# Designing an antibody against mitomycin resistance protein mcrB

The target is the bacterial mitomycin resistance protein mcrB: MRADLIKLPGIGKKMVVMLNEIGVKEIADLKGKDPLKLYEATCEKRAERMDPCVLYTYRCAVYVAETAQDKQQPELRKWWNWKDKAHENERKK

The starting antibody Fv, numbered sequentially along each chain: VH: EVQLVQSGAEVKKPGSSVKVSCKASGGTSDDYKTSWVRQAPGQGLEWMGAIAEEYGYTNYAQKFQGRVTITADESTSTAYMELSSLRSEDTAVYYCARGEFWTTYFQYWGQGTLVTVSS VL: NFMLTQPHSVSESPGKTVTISCTRSSGSSLSFTVQWYQQRPGSAPTTVIYETNKRASGVPDRFSGSIDSSSNSASLTISGLKTEDEADYYCQSIDFNTMPTVFGGGTKLTVL

All structures and effects on binding are computed estimates, and none has been tested by experiment.

## Design 1

Problem: What happens when heavy-chain W102E and T104R are combined with light-chain T33K and E51N?

Solution: The predicted effect is strongly negative, so the starting design remains the parent sequence. There, heavy-chain Trp102 rests against target Lys14, Met18 and Met50, and Thr104 against target Asp51. Glutamate probably suits those methionines poorly, but the mutant cannot be placed reliably on the target, leaving the cause uncertain.

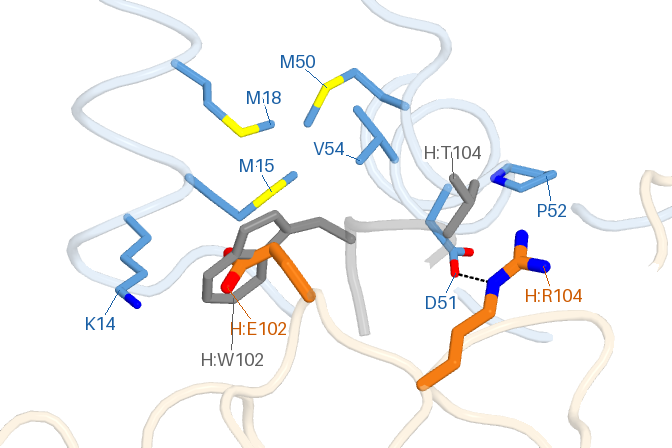
Heavy-chain W102E and T104R near target Lys14, Met18 and Asp51, with old side chains gray, new ones orange and target residues blue. Only one of the repeated predictions is pictured each time, with dashes for its possible hydrogen bonds; the text follows the consensus of the predictions, so the two can differ.

## Design 2

Problem: How do two added aromatic rings, heavy-chain N59Y and T104F, affect the design?

Solution: It ranks far worse and is dropped. In the parent sequence, heavy-chain Asn59 grazes target Lys83 and Thr104 sits against target Asp51. A bulky nonpolar ring may be a poor neighbor for that aspartate, though there is no dependable model of the new contacts.

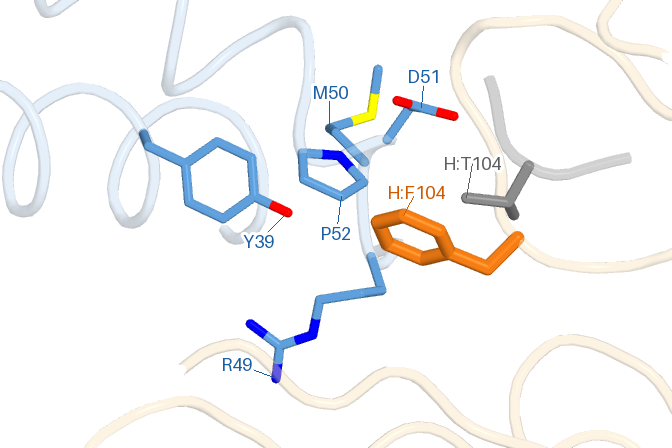
Heavy-chain T104F beside target Arg49, Met50 and Asp51.

## Design 3

Problem: What comes of heavy-chain W102Y with light-chain S29I, T33A and F96L?

Solution: The combination ranks far worse, and the parent sequence stays. Light-chain Phe96 originally meets target Tyr39 and Leu55, Thr33 hydrogen-bonds to the backbone of target Arg49, and Ser29 has no lasting contact. The mutant's position on the target is uncertain, so no single mutation can be blamed.

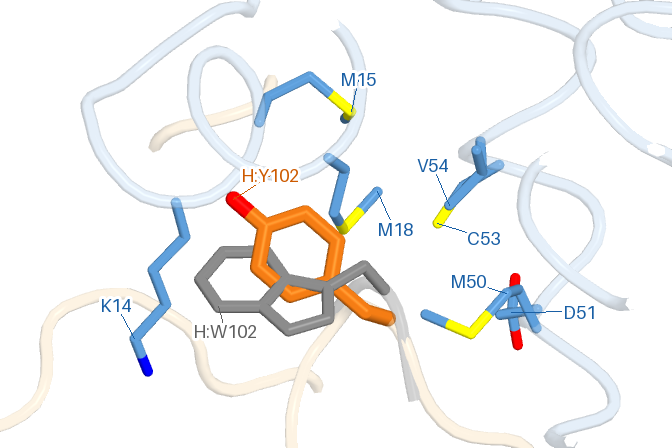
Heavy-chain W102Y among target Lys14, Met18, Met50 and Asp51.

## Design 4

Problem: What if heavy-chain W102Y and light-chain T33A come with heavy-chain A52F instead?

Solution: The predicted effect is positive, and all three mutations enter the parent sequence. Heavy-chain Phe52 reaches target Cys53 and Trp79, where alanine made no steady contact. Heavy-chain Tyr102 preserves tryptophan's contacts, including a backbone hydrogen bond with target Asp51. Light-chain Ala33 gives up threonine's contacts, and Leu30 leaves target Arg49. The added nonpolar packing plausibly outweighs these losses, although A52F is not tested alone.

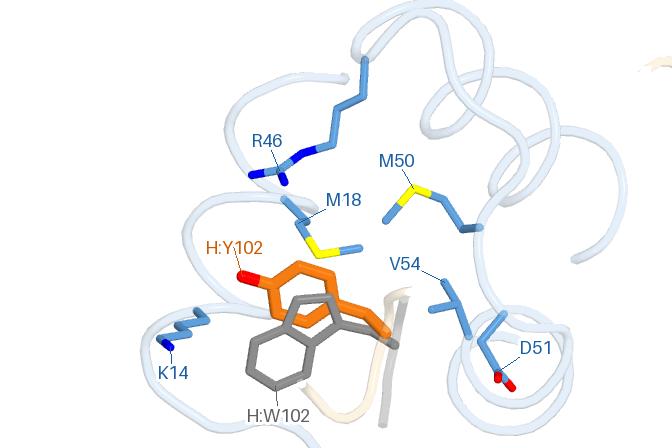
Heavy-chain W102Y with target Lys14, Met18, Arg46 and Asp51.

## Design 5

Problem: How does the new parent sequence respond to heavy-chain Y57I, T103N and T104S?

Solution: The predicted effect is sharply negative, and none is kept. Heavy-chain Tyr57 lies against target Trp79 and Trp80, while both threonines sit by target Asp51. Removing a ring from beside two tryptophans could be costly, but the modeled complex is too uncertain to confirm this.

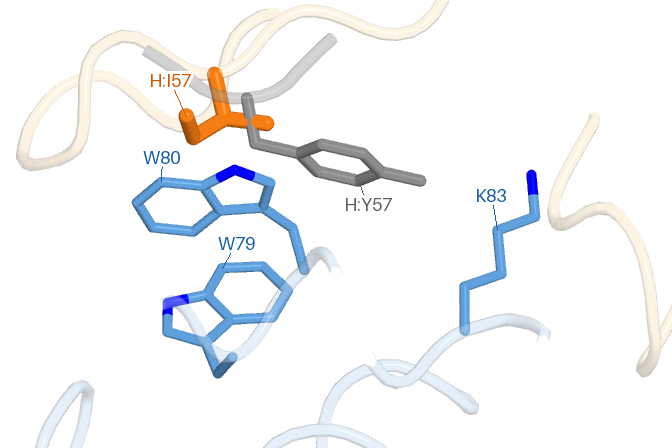
Heavy-chain Y57I next to target Trp79, Trp80 and Lys83.

## Design 6

Problem: Where does heavy-chain Y102W rank when paired with light-chain A33V and F96M?

Solution: It ranks about the same, so the parent sequence is retained. Heavy-chain Trp102 makes the same contacts as tyrosine, suggesting that either ring fits. Light-chain Val33 gains target Arg49, and Met96 trades target Tyr39 for Arg49 while holding Pro52. These shifts may be minor or may cancel out.

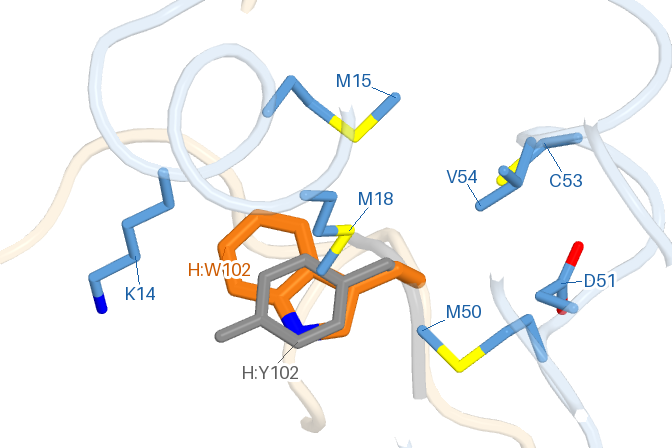
Heavy-chain Y102W amid target Lys14, Met18, Met50 and Asp51.

## Design 7

Problem: What do heavy-chain T103H and light-chain F96N do together?

Solution: The design ranks worse and is set aside. Heavy-chain His103 only skims the target, much as threonine did. Light-chain Asn96 loses phenylalanine's packing against target Tyr39 and Pro52. That loss is the likelier cause, since a short polar amide covers nonpolar rings poorly.

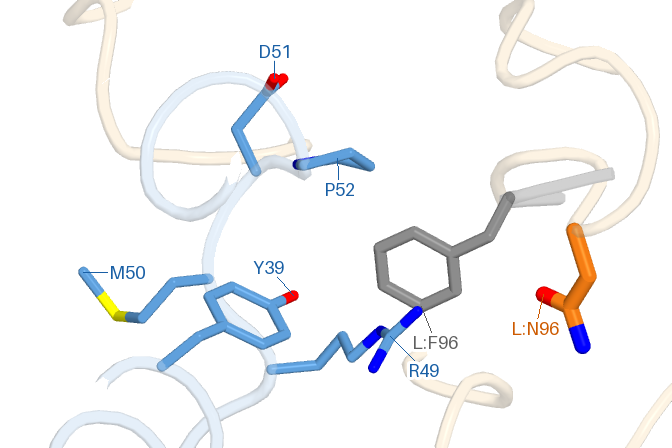
Light-chain F96N near target Tyr39, Arg49 and Pro52.

## Design 8

Problem: What is the effect of heavy-chain F52V with light-chain S31W and F96G?

Solution: The prediction is negative, leaving the parent sequence unchanged. Heavy-chain Val52 still touches target Trp79 but loses Cys53, and light-chain Gly96 has no side chain to offer target Tyr39 and Pro52. Light-chain Trp31 only brushes target Arg49 despite its size. Light-chain Leu30 regains that arginine, apparently without making up the difference.

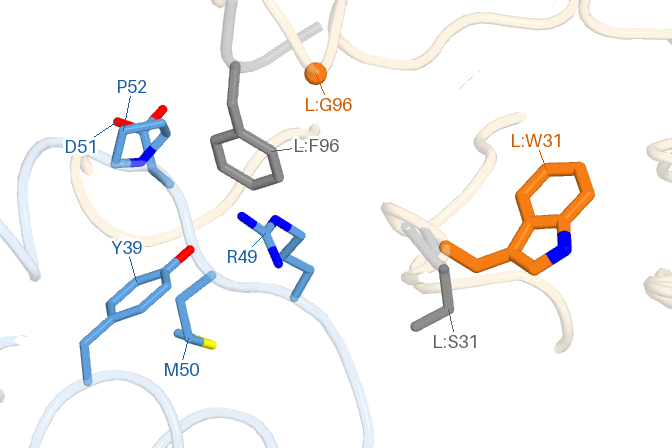
Light-chain F96G and S31W with target Tyr39, Arg49 and Pro52.

## Design 9

Problem: How do heavy-chain Y57I, Y102V and T104M fare alongside light-chain S31W?

Solution: They rank far worse and are discarded. The design removes the heavy-chain Tyr57 ring from target Trp79 and Trp80, and the Tyr102 ring from target Lys14, Met18 and Met50. Smaller branched residues may cover these surfaces less well, but no trustworthy arrangement of the complex emerges.

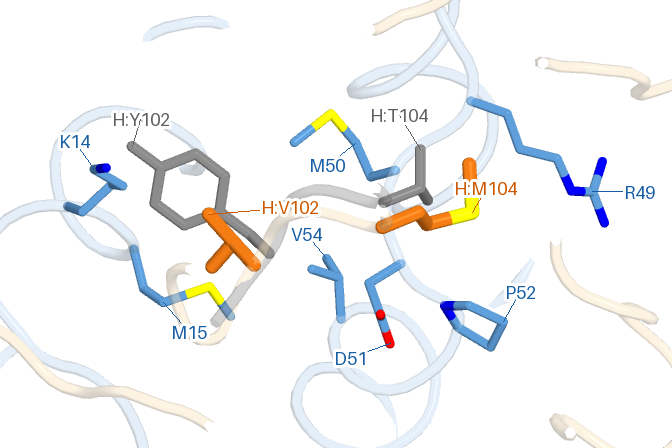
Heavy-chain Y102V and T104M beside target Lys14, Met50 and Asp51.

## Design 10

Problem: What follows from heavy-chain F101L plus light-chain S31M and F96Y?

Solution: This design ranks worse and is not kept. Heavy-chain Phe101 lies against target Met15, Cys53 and Trp79, whereas leucine makes only glancing contact. Light-chain Tyr96 keeps target Tyr39 but swaps Pro52 for Arg49, and light-chain Met31 stays peripheral. New contacts from light-chain Ala33 and Ile94, to target Glu48 and Arg49 respectively, do not seem to compensate.

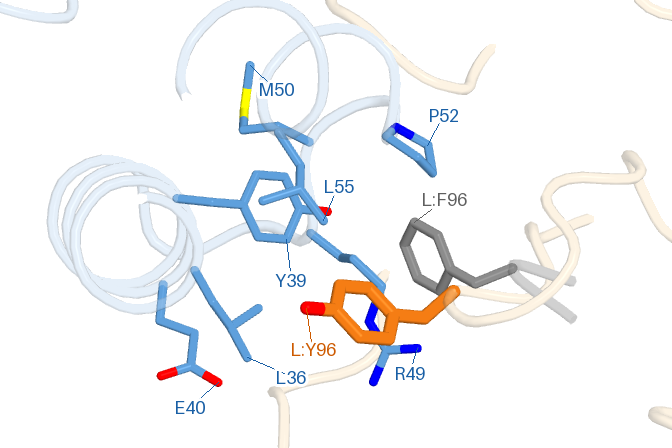
Light-chain F96Y among target Tyr39, Arg49, Pro52 and Leu55.

## Design 11

Problem: What about two adjacent light-chain mutations, S31T and F32M?

Solution: The pair ranks better and joins the parent sequence. Light-chain Met32 settles against target Arg49, which phenylalanine hardly reached, while Thr31 remains as marginal as serine. A flexible methionine may follow arginine's long side chain more easily than a rigid ring, though the two mutations are not separated.

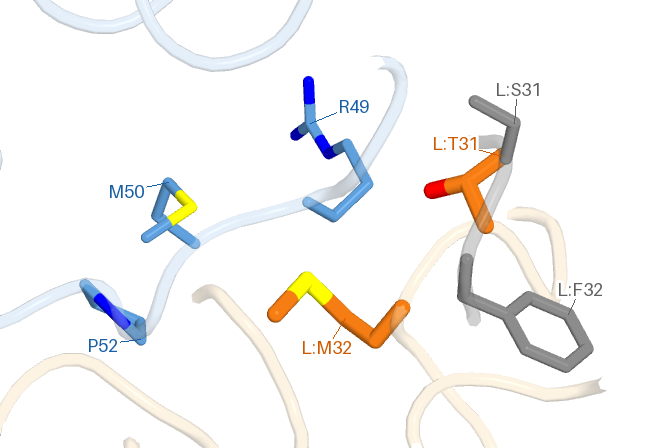
Light-chain F32M and S31T by target Arg49, Met50 and Pro52.

## Design 12

Problem: How does heavy-chain Y102T perform with light-chain T31L, F96D and T98N?

Solution: The predicted effect is negative, and the parent sequence stands. Heavy-chain Thr102 retains the backbone bond with target Asp51 but shifts from Lys14 and Met50 to Met18 and Val54. Light-chain Asp96 forms a salt bridge with target Arg49 at the expense of Tyr39, Pro52 and Leu55. Light-chain Asn98 loses a backbone hydrogen bond to target Lys83, and Met99 leaves target Tyr56. The new charge pair probably cannot repay these losses.

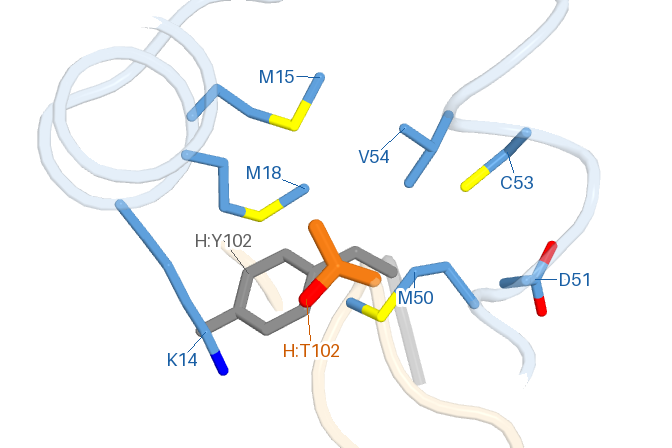
Heavy-chain Y102T with target Lys14, Met18, Asp51 and Val54.

## Design 13

Problem: What results from heavy-chain Y55F and T58A together with light-chain L30R and K54R?

Solution: The predicted effect is positive, and all four are carried forward. Light-chain Arg30 touches target Leu36 and forms a salt bridge with Glu40, where leucine had no stable contact. Light-chain Arg54 pairs with target Glu48, which lysine only grazed, and hydrogen-bonds to the backbone of target Ala47. Heavy-chain Phe55 keeps target Gly10, Trp79 and Trp80, while position 58 stays out of contact. Matching the target's acidic residues is therefore the likeliest explanation.

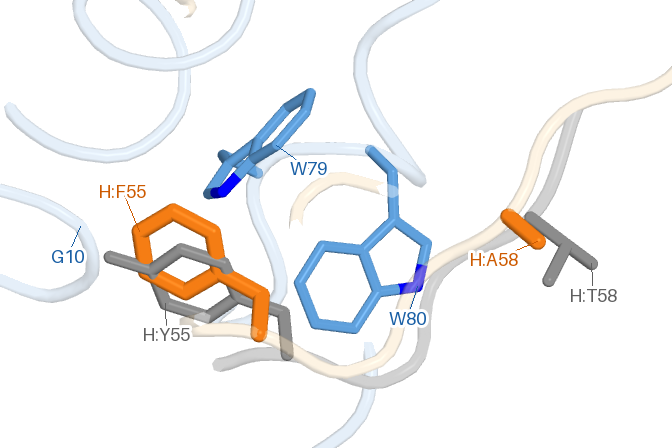
Heavy-chain Y55F and T58A with target Gly10, Trp79 and Trp80.

## Design 14

Problem: Where do heavy-chain F52L, E100D and F101Q, plus light-chain T31D, take the design?

Solution: It ranks far worse and is dropped. Heavy-chain Leu52 and Asp100 keep their partners, but Gln101 loses close packing on target Cys53, and light-chain Asp31 loses a backbone hydrogen bond to target Arg49. Although light-chain Phe96 gains that arginine, other binder residues lose contacts with target Trp80, Asp51 and Leu36, suggesting a widely loosened fit.

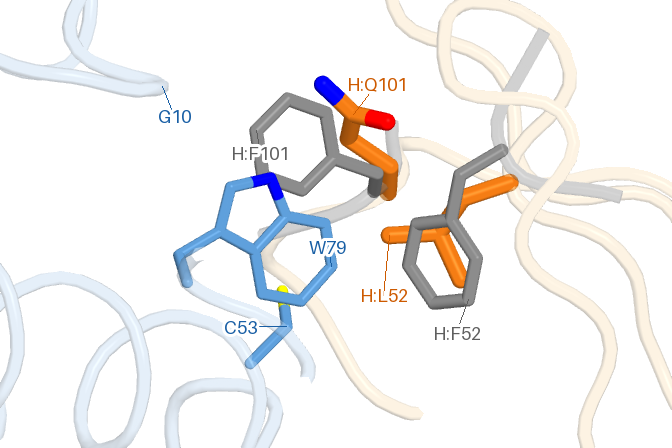
Heavy-chain F52L and F101Q near target Gly10, Cys53 and Trp79.

## Design 15

Problem: What happens with heavy-chain F52A and F101M and light-chain T31S and F96L?

Solution: The predicted effect is strongly negative, so none is adopted. Heavy-chain Ala52 no longer reaches target Cys53 and Trp79, although Met101 touches both. Light-chain Leu96 holds target Tyr39 but loses Pro52 and Leu55. The light chain also loosens around target Arg49 and loses its salt bridge to Glu40, so the cost is probably shared.

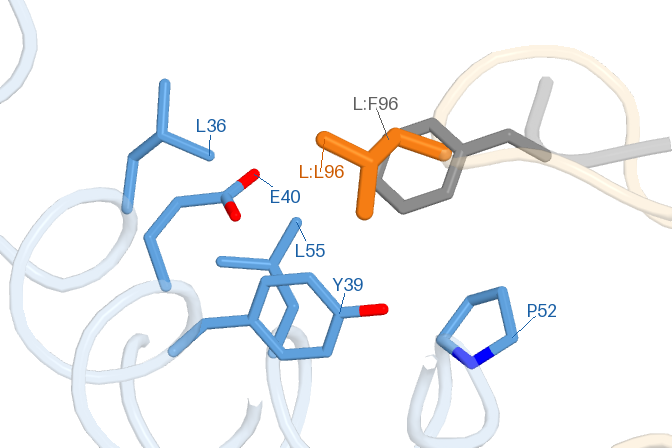
Light-chain F96L beside target Tyr39, Pro52 and Leu55.

## Design 16

Problem: How do heavy-chain F101L and T103K combine with light-chain T52D and F96I?

Solution: The design ranks better and becomes the parent sequence. Heavy-chain Lys103 forms a salt bridge with target Glu48, which the shorter threonine scarcely touched. Light-chain Ile96 preserves packing on target Tyr39, Pro52 and Leu55 and adds a backbone hydrogen bond to Tyr56. Elsewhere, heavy-chain Tyr57 bonds to target Lys83, heavy-chain Tyr102 gains target Cys53, and light-chain Met32 gains target Pro52. Together these appear to outweigh the looser contact of heavy-chain Leu101, while light-chain Asp52 stays off the target.

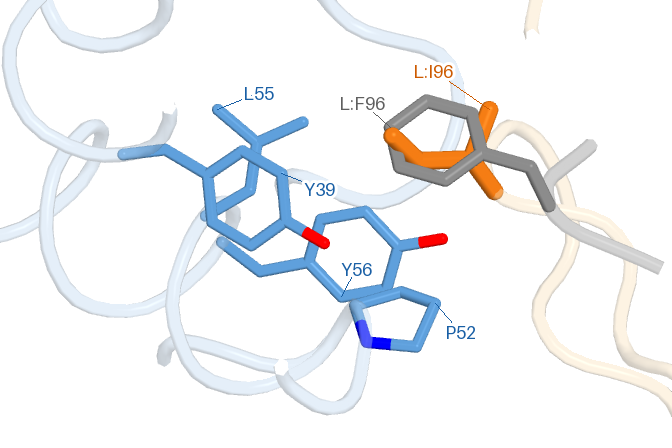
Light-chain F96I among target Tyr39, Pro52, Leu55 and Tyr56.

## Design 17

Problem: What do heavy-chain D31Q and Y102M yield with light-chain M32R and T98Q?

Solution: The result ranks far worse, and the parent sequence holds. Heavy-chain Met102 retains the backbone bond and much of tyrosine's packing, while Gln31 loses a faint contact with target Lys14. Light-chain Gln98 changes little, but Arg32 leaves target Pro52 and sits near target Arg49, where like charges may repel. These modest changes do not fully explain so large a drop.

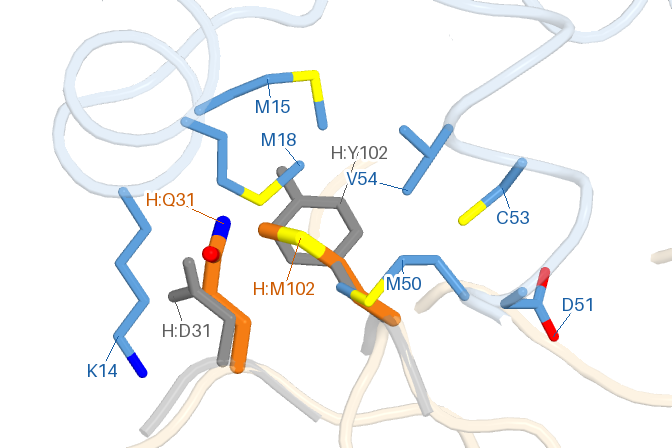
Heavy-chain Y102M and D31Q with target Lys14, Met15, Met18 and Asp51.

## Design 18

Problem: What is predicted for heavy-chain D30S and L101I with light-chain T31I and A33R?

Solution: The effect is strongly negative, and the mutations are left behind. Heavy-chain Ser30 loses aspartate's salt bridge with target Lys14, and light-chain Arg33 puts a positive charge against target Arg49. Both plausibly hurt, as may lost contacts with target Lys83, Pro52 and Leu55. Light-chain Ile31 gains a backbone hydrogen bond to target Arg49, while heavy-chain Ile101 remains marginal.

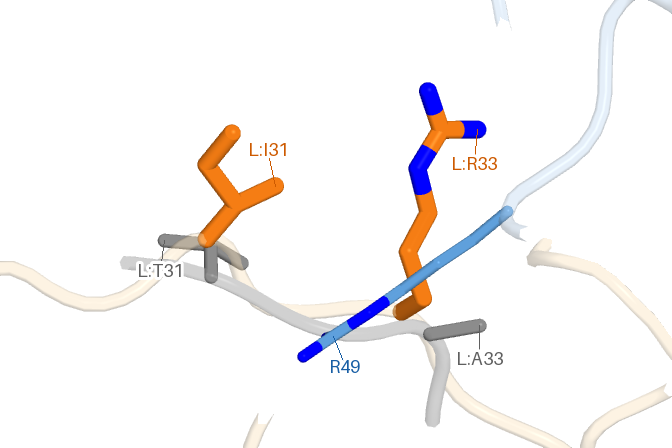
Light-chain A33R and T31I beside target Arg49.

## The resulting antibody

Design 16 is the best overall and ranks far better than the start: VH: EVQLVQSGAEVKKPGSSVKVSCKASGGTSDDYKTSWVRQAPGQGLEWMGAIFEEFGYANYAQKFQGRVTITADESTSTAYMELSSLRSEDTAVYYCARGELYKTYFQYWGQGTLVTVSS VL: NFMLTQPHSVSESPGKTVTISCTRSSGSSRTMAVQWYQQRPGSAPTTVIYEDNRRASGVPDRFSGSIDSSSNSASLTISGLKTEDEADYYCQSIDINTMPTVFGGGTKLTVL

It carries heavy-chain A52F, Y55F, T58A, F101L, W102Y and T103K, and light-chain L30R, S31T, F32M, T33A, T52D, K54R and F96I. Its interface is modeled with confidence.

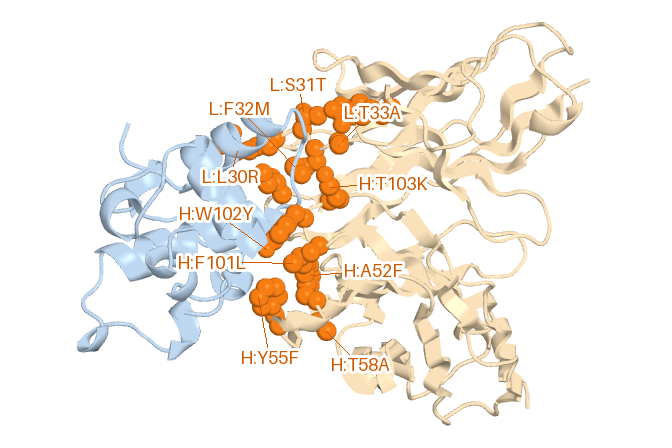
The whole final complex, with the target pale blue, the binder pale orange and side chains that differ from the start as orange spheres.

## What mcrB wants from a binder

The predictions favor aromatic rings at heavy-chain 52, 55 and 57, covering target Cys53, Trp79 and Trp80. They also favor tyrosine or tryptophan at heavy-chain 102, where the ring meets the nonpolar surface around target Met18 and the backbone bonds to target Asp51. Light-chain 96 suits isoleucine or phenylalanine spanning target Tyr39, Pro52 and Leu55, with light-chain Met32, Ile94 and Met99 packing nearby.

Around these patches, complementary charge is favored. Heavy-chain Asp30 faces target Lys14, heavy-chain Lys33 and Lys103 face target Asp51 and Glu48, and light-chain Arg30 faces target Glu40.

The predictions argue against nonaromatic residues at heavy-chain 52, 57 or 102, replacing heavy-chain Thr104, glycine or small polar residues at light-chain 96, and arginine at light-chain 32 or 33 beside target Arg49. Because every design changes several residues at once, each preference is an inference from combined mutations.